The target is demethylmenaquinone methyltransferase from Deinococcus radiodurans.

Target sequence: MTAENRPPVGDKQDKGQAVQEMFASIAPRYDLLNRVLSLGVDRGWRRAAAAEALAHSPRRVLDVATGTGDFAIELKERAPQVEIVGSDFVPQMLDLARQKAGAKQLSIRFEEGDALRLPYPDASFDAVTCAFGFRNFADYTQGLAEMWRVLTPGGRLVLLEFPPPASGLFGAVFRLYFQHVLPRIGALVSGNAGAYTYLPESVLAFPEPERLAQMMRATGFRTRYRALTFGIAGMWVGDKR

Starting minibinder sequence: DEKFETIVVIFILLMFIYAAENHLGDDDDEDDDDDDAKETKEEFNKYVEEFLKAYKKGDEKELYKLLKEFYKKFYG

Modelled complex:
């Protein structure tokens, strides 16, 4: 325990070199992971949800809690002939959404709206989508009732959300992801207030997938659930009959 | 500790990158008839299990050993 002991650097050359090589080998994928966890992974989830929402060739789609319009834009790029309306409670989000869609020369209507009292007539949309906004509804049952109300008979609701981590192996890793990874990703990524900046407690408070599916069935939907990426995200598809 | 946390973060990221690139854990796209894919999932799950055990013990040396083995197996 004397000054003759070198700093950890020299004696740990093999360890330091191995750690350095490991970091260097993941550096390109670290950039990829930033894209996956902030844009790329949720883009993959949005693509899956868009495919479900557009599967029956809807003519008019409402994206509820559209935010800055990322999902509405995904829908419009995939189906240019479909009328897309994005609704959000926050006007400043809609201003950004209009700018993004305009920069891409996409014709999308963005309108202020309360998800618990949507400003649309009964049976006025062939599909309704809600990507990573439903968790923020003050009343899940009322939100589901409104999305059901504005759907045509035979119309489809697609929800994307972060369910509570499942019990068991992947649930444990998922919780560690929220504790260790997500806060670091949120600190590094600017611009999009992604779902990855949520506090772990809000993810844990969200209904289990089957419970939400049952709430949708009680509303009147024929419902199925798809776990995405080990259950990090979930997709509920509800058909109105 | 900072080194322990770094190993944990890298390990989790590598697990999620591999799962995303190889469609592990997606409900719709799994082909359970493929024996090689099933064996790969089983090996992946074993490393996840060992990761959790070492993490709970706070065993930095074991975590680092597991990380190197995982990387070599799935990224080598």
């Amino acid at each position: 325990m004397t000054a003759e002991n070198r700093p950890p650097v020299g004696d740990k050359q093999d360890k330091g070199q191995a750690v350095q090589e490991m970091f260097a080998s993941i550096a390109p994928r670290y950039d990829l992971l930033n894209r996956v966890l902030s844009l790329g992974v949720d883009r993959g989830w949005r693509r899956a949800a868009a495919a479900e929402a557009l599967a029956h060739s809807p003519r008019r789609v409402l994206d509820v809690a559209t935010g800055t319009g990322d999902f509405a834009i995904e829908l419009k790029e995939r189906a240019p002939q479909v009328e897309i309306v994005g609704s959000d409670f926050v006007p400043q989000m809609l201003d950004l959404a209009r700018q993004k869609a305009g920069a891409k020369q996409l014709s999308i209507r963005f309108e202020e709206g309360d998800a618990l009292r949507l400003p649309y007539p009964d049976a006025s949309f062939d599909a309704v989508t809600c990507a990573f906004g439903f968790r923020n509804f003050a009343d899940y049952t009322q939100g589901l009732a409104e999305m059901w109300r504005v759907l045509t008979p035979g119309g489809r609701l697609v929800l994307l959300e972060f369910p509570p981590p499942a019990s068991g192996l992947f649930g444990a890793v998922f919780r560690l992801y929220f504790q260790h990874v997500l806060p670091r990703i949120g600190a590094l990524v600017s611009g999009n207030a992604g779902a990855y900046t949520y506090l772990p407690e809000s993810v844990l408070a969200f209904p289990e997938p089957e419970r939400l599916a049952q709430m949708m069935r009680a509303t009147g939907f024929r419902t199925r659930y798809r776990a995405l990426t080990f259950g990090i995200a979930g997709m509920w598809v509800g058909d109105k009959r | 500790d900072e080194k322990f946390e770094t190993i944990v973060v890298i390990f989790i990221l590598l697990m999620f990158i591999y799962a995303a690139e190889n469609h592990l854990g997606d409900d719709d796209d799994e082909d359970d008839d493929d024996d090689d894919a099933k064996e790969t999932k089983e090996e992946f799950n074993k490393y996840v299990e060992e990761f959790l055990k070492a993490y709970k013990k706070g065993d930095e040396k074991e975590l680092y050993k597991l990380l190197k083995e995982f990387y070599k197996k799935f990224y080598g």

All structures and binding effects described here are computed predictions, not measurements.

Lys41Glu, in the binder's second helix, makes the modelled interaction slightly stronger. Lys41 has no stable partner, whereas Glu41 rests against the target's Phe230. The pose shifts too, bringing binder Leu13, Phe16 and Asp26 against target Val36, Val41 and Leu228, respectively. No salt bridge appears, so the benefit may come from how the binder sits. This variant becomes the running best.

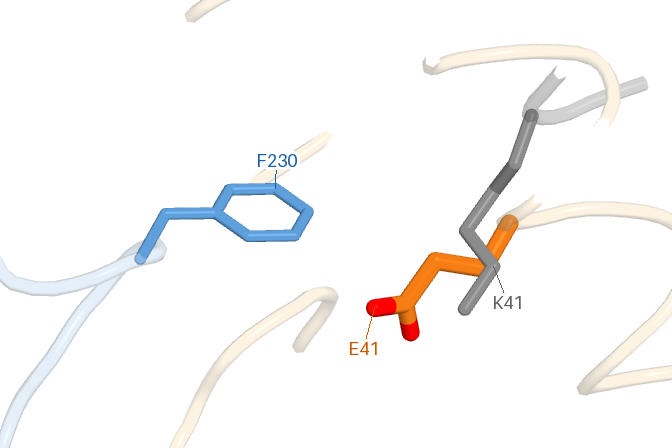
Lys41Glu beside target Phe230, with the old side chain in gray, the new one in orange and the target in blue. Here and below, any dashes link polar atoms that lie close in one sampled model; the text goes by what most predictions agree on, which may be fewer bonds.

With Phe16Ile in the first helix, the design slightly outperforms the running best in silico. Phe16 touches target Val41, Val173, Tyr177 and Ile232, and isoleucine retains only Tyr177 and Ile232. The lost contacts do not explain a gain, though a compact hydrophobic side chain may fit more easily here. The mutation is carried forward.

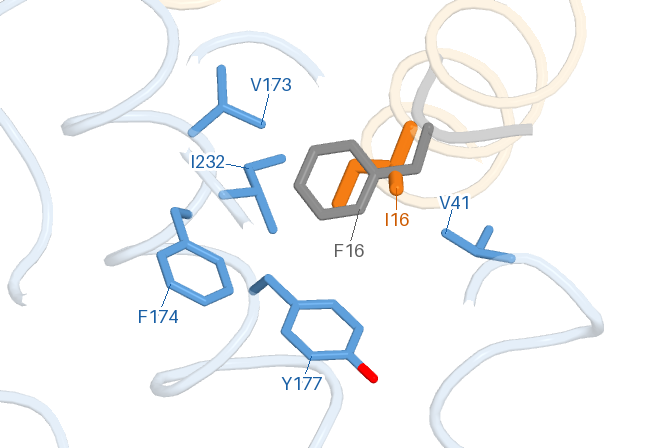
Phe16Ile among target Val41, Val173, Phe174, Tyr177 and Ile232.

Ile12Val, one turn earlier, leaves the modelled interaction about the same. The shorter valine loses target Leu176 but still reaches Tyr177 and Val181. New contacts elsewhere, including a hydrogen bond from binder Thr6 to target Arg184, may compensate. The running best keeps Ile12.

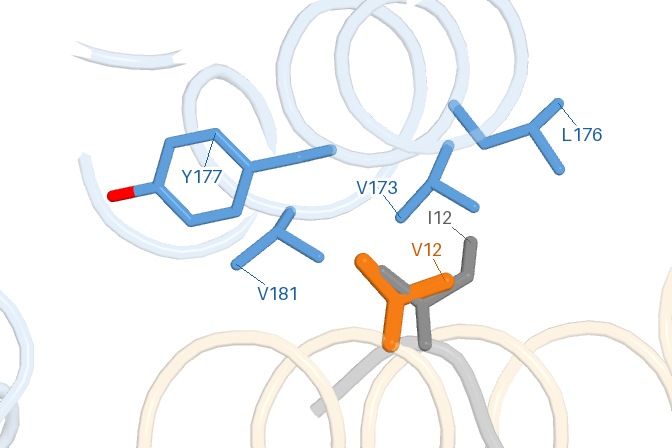
Ile12Val with target Val173, Leu176, Tyr177 and Val181.

Asp27Trp, in the loop after the first helix, underperforms in silico. Tryptophan preserves the backbone-to-backbone hydrogen bond with target Ala227, but loses aspartate's additional bond to that backbone and lies against Tyr225 instead of Arg226. Binder Leu24 and Glu41 also leave target Phe230. A small hydrogen-bond acceptor seems to suit this strand better than a large ring, and Asp27 stays.

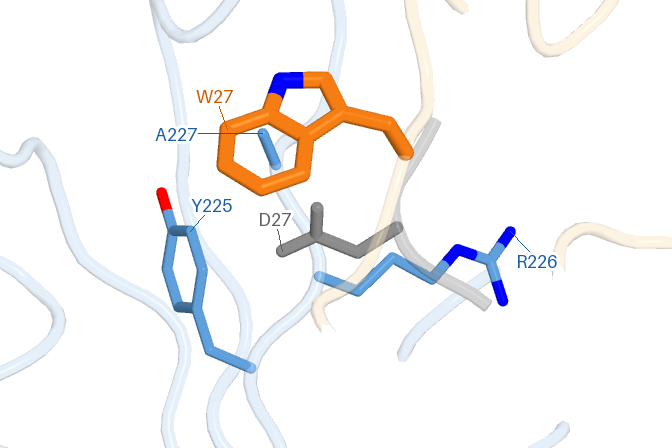
Asp27Trp alongside target Tyr225, Arg226 and Ala227.

In the second helix, Asn45Met makes no appreciable difference to predicted binding. Asparagine only grazes target Leu169, Phe170 and Phe230, while methionine settles against Leu169 and Phe230. A closer hydrophobic match does not always pay, and the mutation is not kept.

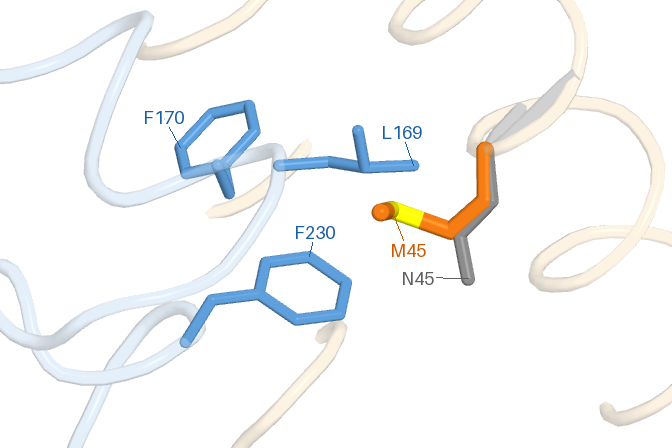
Asn45Met near target Leu169, Phe170 and Phe230, with the old binder laid onto the new pose.

A variant combining Glu5Gln, Asp27Glu and Glu41Tyr weakens the modelled interaction. In the first helix, Glu5 forms a hydrogen bond with target His180 and a salt bridge with Arg184; neutral glutamine gives up both, though it hydrogen-bonds to Arg184. The longer Glu27 keeps the loop's backbone pairing with target Ala227 but loses the extra bond, and Tyr41 still meets target Phe230. The lost polar contacts are plausible causes, but no mutation is tested alone. None is carried forward.

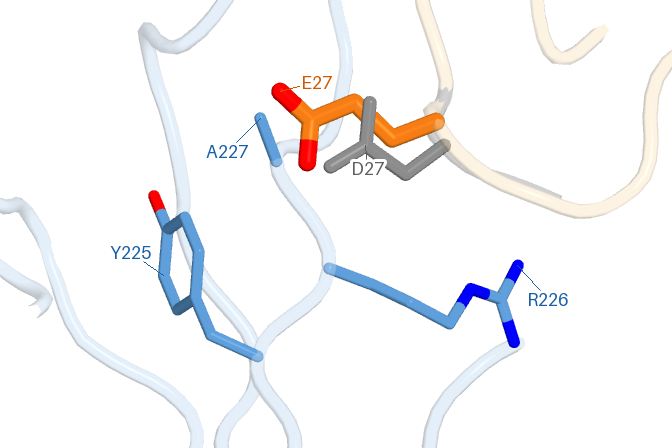
Asp27Glu with target Tyr225, Arg226 and Ala227, the old binder superimposed on the new pose.

Ala19Phe, late in the first helix, underperforms the running best in silico. Alanine touches target Phe230, and phenylalanine reaches Phe170 as well. However, the pose moves: binder Gly25 loses its backbone hydrogen bond to target Phe230, while binder Ile16 and Asp26 part from target Ile232 and Leu228. The ring may push the neighbouring loop out of place, and Ala19 is retained.

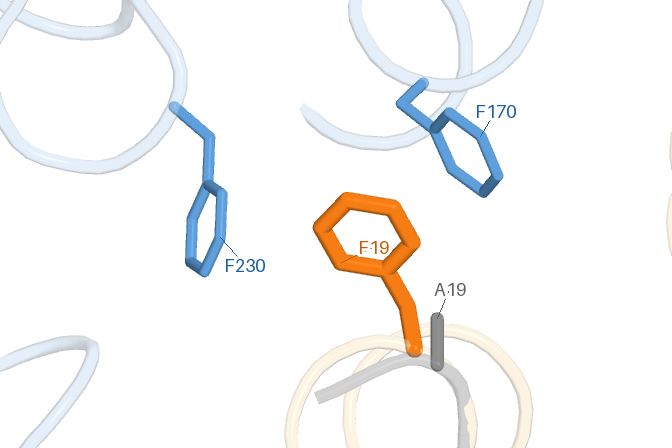
Ala19Phe beside target Phe170 and Phe230, with the old binder overlaid on the new pose.

Together, Val9Ala, Ile17Thr and Val48Ser leave predicted binding essentially level. In the first helix, Ala9 keeps target His180 and Arg184 but loses Val181, and Thr17 trades contact with target Leu39 for a light brush with Val36, Gly40 and Val41. In the second, Ser48 meets target Leu169 and Phe170 just as valine does. New first-helix contacts with target Met22 and Ile26 may offset the smaller side chains. The running best is unchanged.

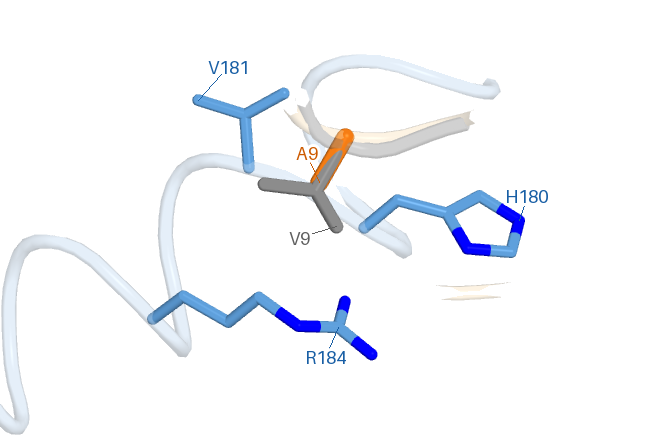
Val9Ala with target His180, Val181 and Arg184, the old binder laid onto the new pose.

Val8Thr, in the first helix, performs about as well as the running best in silico. Threonine has nearly the shape of valine, which probably lets it keep the same contact with target His180. Elsewhere, binder Glu5 loses its hydrogen bond to that histidine, while binder Ile10 gains target Val19 and Met22. Val8 stays.

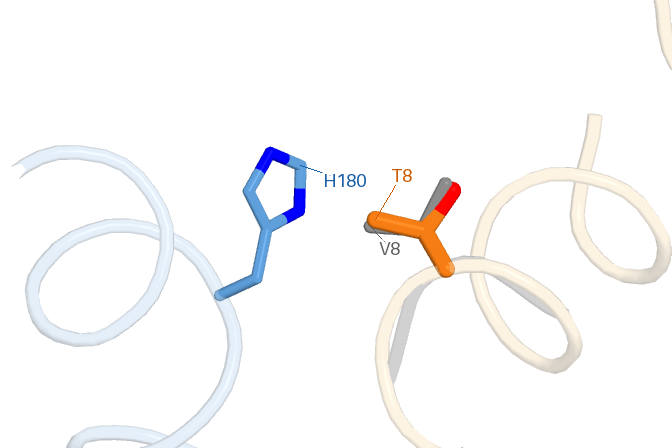
Val8Thr against target His180, with the old binder superimposed on the new pose.

With Leu52Tyr in the second helix, the modelled interaction hardly changes. Both side chains cover target Leu169 and Ala172, and tyrosine reaches Leu176 in place of Val173. This patch appears to accept a ring without rewarding it, so Leu52 remains.

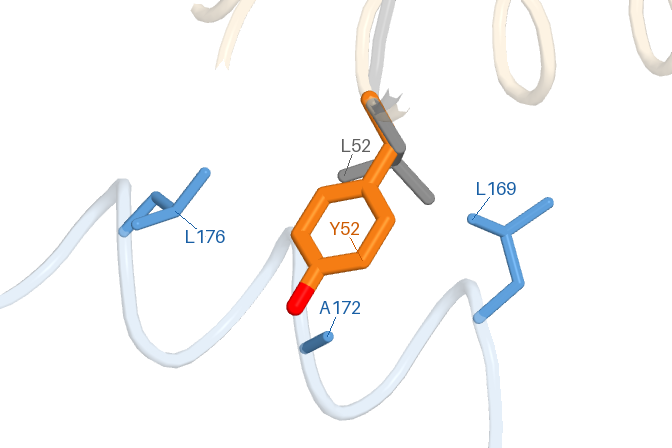
Leu52Tyr with target Leu169, Ala172 and Leu176, the old binder overlaid on the new pose.

Ile17Phe, Glu41Trp and Val48Phe together make the modelled interaction far weaker. In the running best, Ile17 touches target Leu39, Glu41 touches target Phe230, and Val48 lies against target Leu169 and Phe170. The variant cannot be placed reliably on the target, so its contacts are unknown. Crowding by three large rings is a reasonable guess, and all three are dropped.

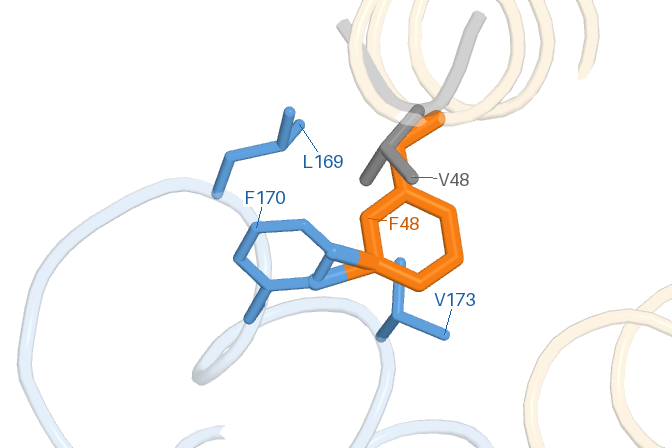
Val48Phe near target Leu169, Phe170 and Val173.

The combination of Val9Ala, Ile17Arg and Glu60Gln underperforms in silico. Ala9 loses target His180 and Arg184 and only skims Val181. Arg17 keeps target Leu39, hydrogen-bonds to its backbone and reaches Val41, while position 60, in the third helix, has no lasting contact before or after. Binder Val8, Ile12 and Ile16 lose target His180, Val181 and Tyr177, respectively. This suggests a loosened first helix, without showing which mutation is responsible. The variant is set aside.

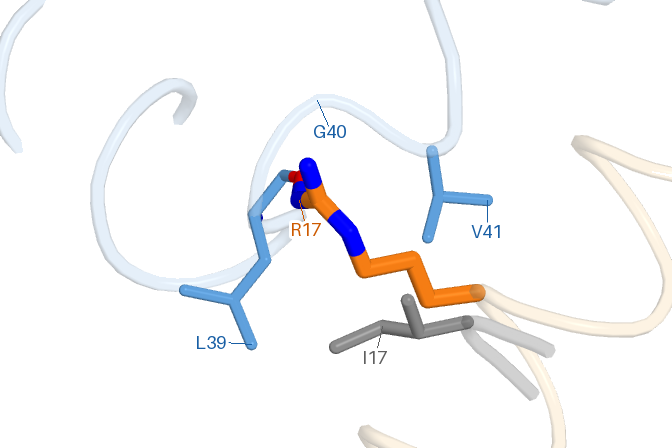
Ile17Arg beside target Leu39, Gly40 and Val41.

When Val9Ala, Ile17Thr and Asn45Met are combined, the modelled interaction gets weaker. Ala9 retains only target His180, Thr17 stays on target Leu39, and Met45 makes fuller contact than asparagine with target Leu169, Phe170 and Phe230. Binder Leu52 also loses target Ala172. Each mutation has already appeared in a variant that made little difference, so their effects seem to depend on context. The running best stands.

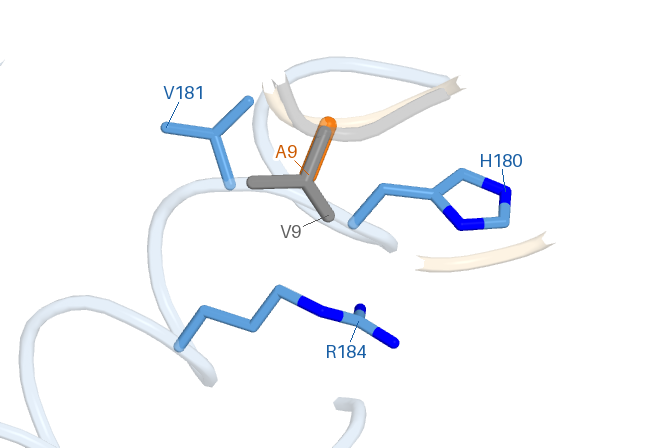
Val9Ala near target His180, Val181 and Arg184, with the old binder laid onto the new pose.

Leu13Ile, midway along the first helix, outperforms the running best in silico. Leucine touches only target Val181, whereas isoleucine spans Val181 and Leu39. Binder Ile16 also gains target Leu39 and Phe170. Leucine and isoleucine are the same size, so the benefit probably comes from shape, with branching nearer the backbone suiting this hydrophobic surface. Ile13 joins Glu41 and Ile16 in the running best.

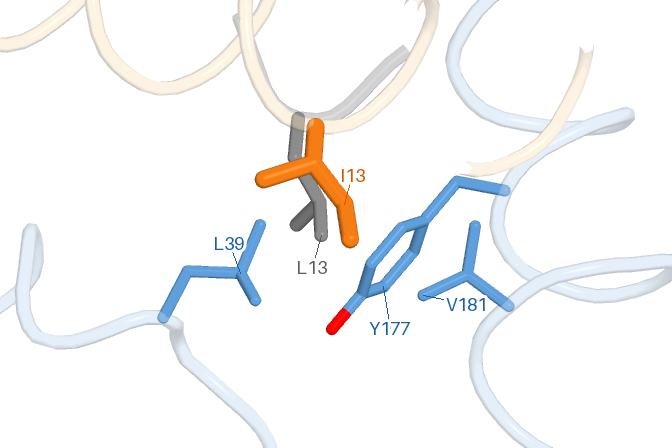
Leu13Ile among target Leu39, Tyr177 and Val181.

A variant with Ile12Phe, Asp26Met and Glu41Leu underperforms in silico by a wide margin. Beforehand, Ile12 nestles among target Leu176, Tyr177 and Val181, loop residue Asp26 touches target Leu228 and hydrogen-bonds to the Thr229 backbone, and Glu41 meets target Phe230. No trustworthy pose emerges for the variant. An oversized ring or the loss of aspartate's hydrogen bond could contribute, but the effects cannot be separated. None of the mutations is kept.

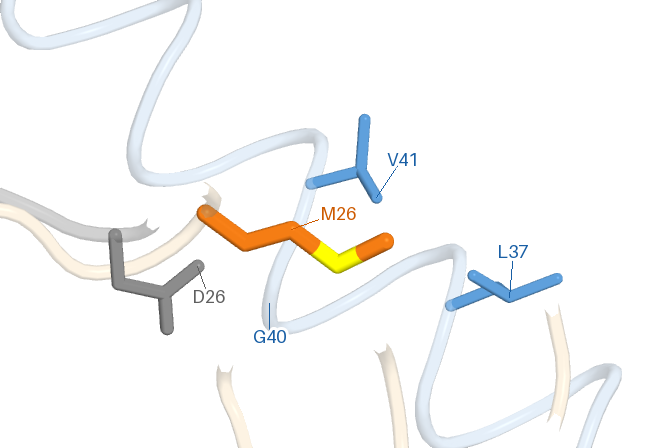
Asp26Met with target Leu37, Gly40 and Val41, the old binder superimposed on the new pose.

Lys68Ile, in the third helix, weakens the modelled interaction. Neither side chain contacts the target consistently, so any effect is presumably indirect. Binder Ile16 exchanges target Leu39 and Phe170 for Val41 and Val173, and binder Met15 loses target Val173, but these changes offer no clear explanation. The running best keeps Lys68.

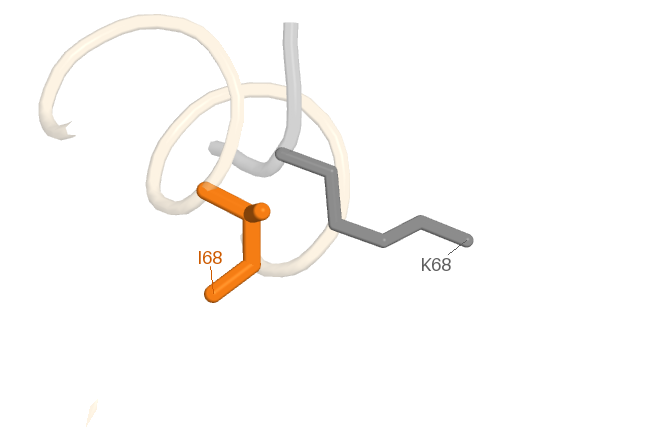
Lys68Ile, with no target residue close enough to be drawn.

With Ile17Arg, Tyr64Leu and Lys68Ile together, the modelled interaction gets stronger. Arg17 preserves the contact with target Leu39 and adds hydrogen bonds to the backbones of Leu39 and Gly40, despite the like charge of target Arg43 nearby. In the third helix, where Tyr64 and Lys68 have no stable partners, Leu64 now rests on target Phe23 and Ile68 grazes it. The pose shifts, so that binder Ile16 gains target Trp45 and Val173 while both it and Ile13 leave target Leu39.

Lys68Ile underperforms alone, and Ile17Arg appears in another underperforming variant. Tyr64Leu may therefore matter, or the three may act together, but no variant isolates the cause. All three are carried forward.

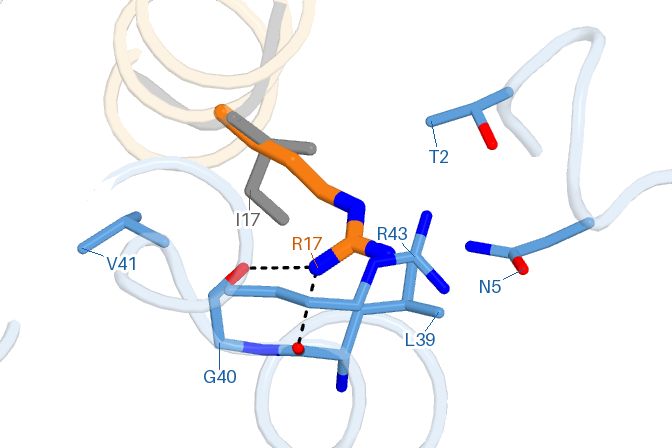
Ile17Arg near target Leu39, Gly40, Val41 and Arg43, with the old binder overlaid on the new pose.

The best design overall carries Leu13Ile, Phe16Ile, Ile17Arg, Lys41Glu, Tyr64Leu and Lys68Ile. It far outperforms the starting design in silico, and its interface is predicted with moderate confidence.

Final sequence: DEKFETIVVIFIILMIRYAAENHLGDDDDEDDDDDDAKETEEEFNKYVEEFLKAYKKGDEKELLKLLIEFYKKFYG

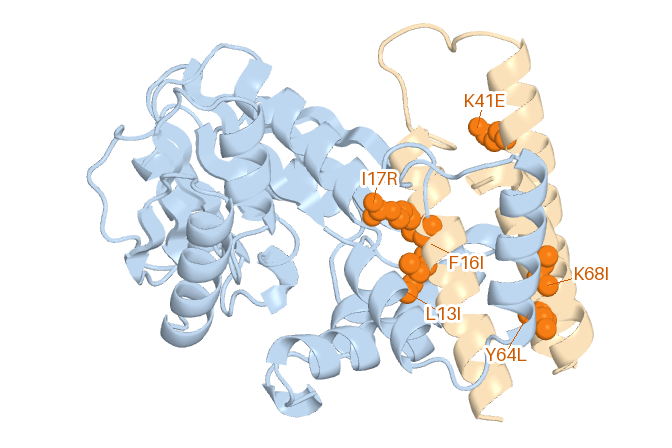
The whole final complex, with the target in pale blue, the binder in pale orange and the side chains that differ from the start as orange spheres.

Against this target, the predictions favor a first helix with compact, branched hydrophobic side chains. Binder Val9, Ile12, Ile13 and Ile16 cover a surface that includes target Leu33, Val41, Trp45, Tyr177 and Val181. Single mutations support isoleucine at position 13 and, slightly, at 16, while valine does about as well at 12. Polar residues flank this core: binder Glu5 pairs with target His180 and Arg184, and binder Glu21 with target Arg43 and Arg47. Binder Arg17 bonds to the target backbone, though it is favored only in combination with Leu64 and Ile68, which sit by target Phe23.

In the loop, the predictions favor keeping binder Gly25, Asp26 and Asp27, small residues that hydrogen-bond to the backbones of target Phe230, Thr229 and Ala227. In the second helix, glutamate is slightly preferred to lysine at position 41, beside target Phe230. Binder Phe44, Val48, Phe51, Leu52 and Tyr55 provide largely hydrophobic cover from target Leu169 to His180, and larger side chains at 45 or 52 bring no predicted gain.

The predictions argue against large rings at binder positions 19 and 27, against several bulky or hydrophobic substitutions at once within the existing interface, and against combinations that sacrifice Glu5's salt bridge and the loop's hydrogen bonding.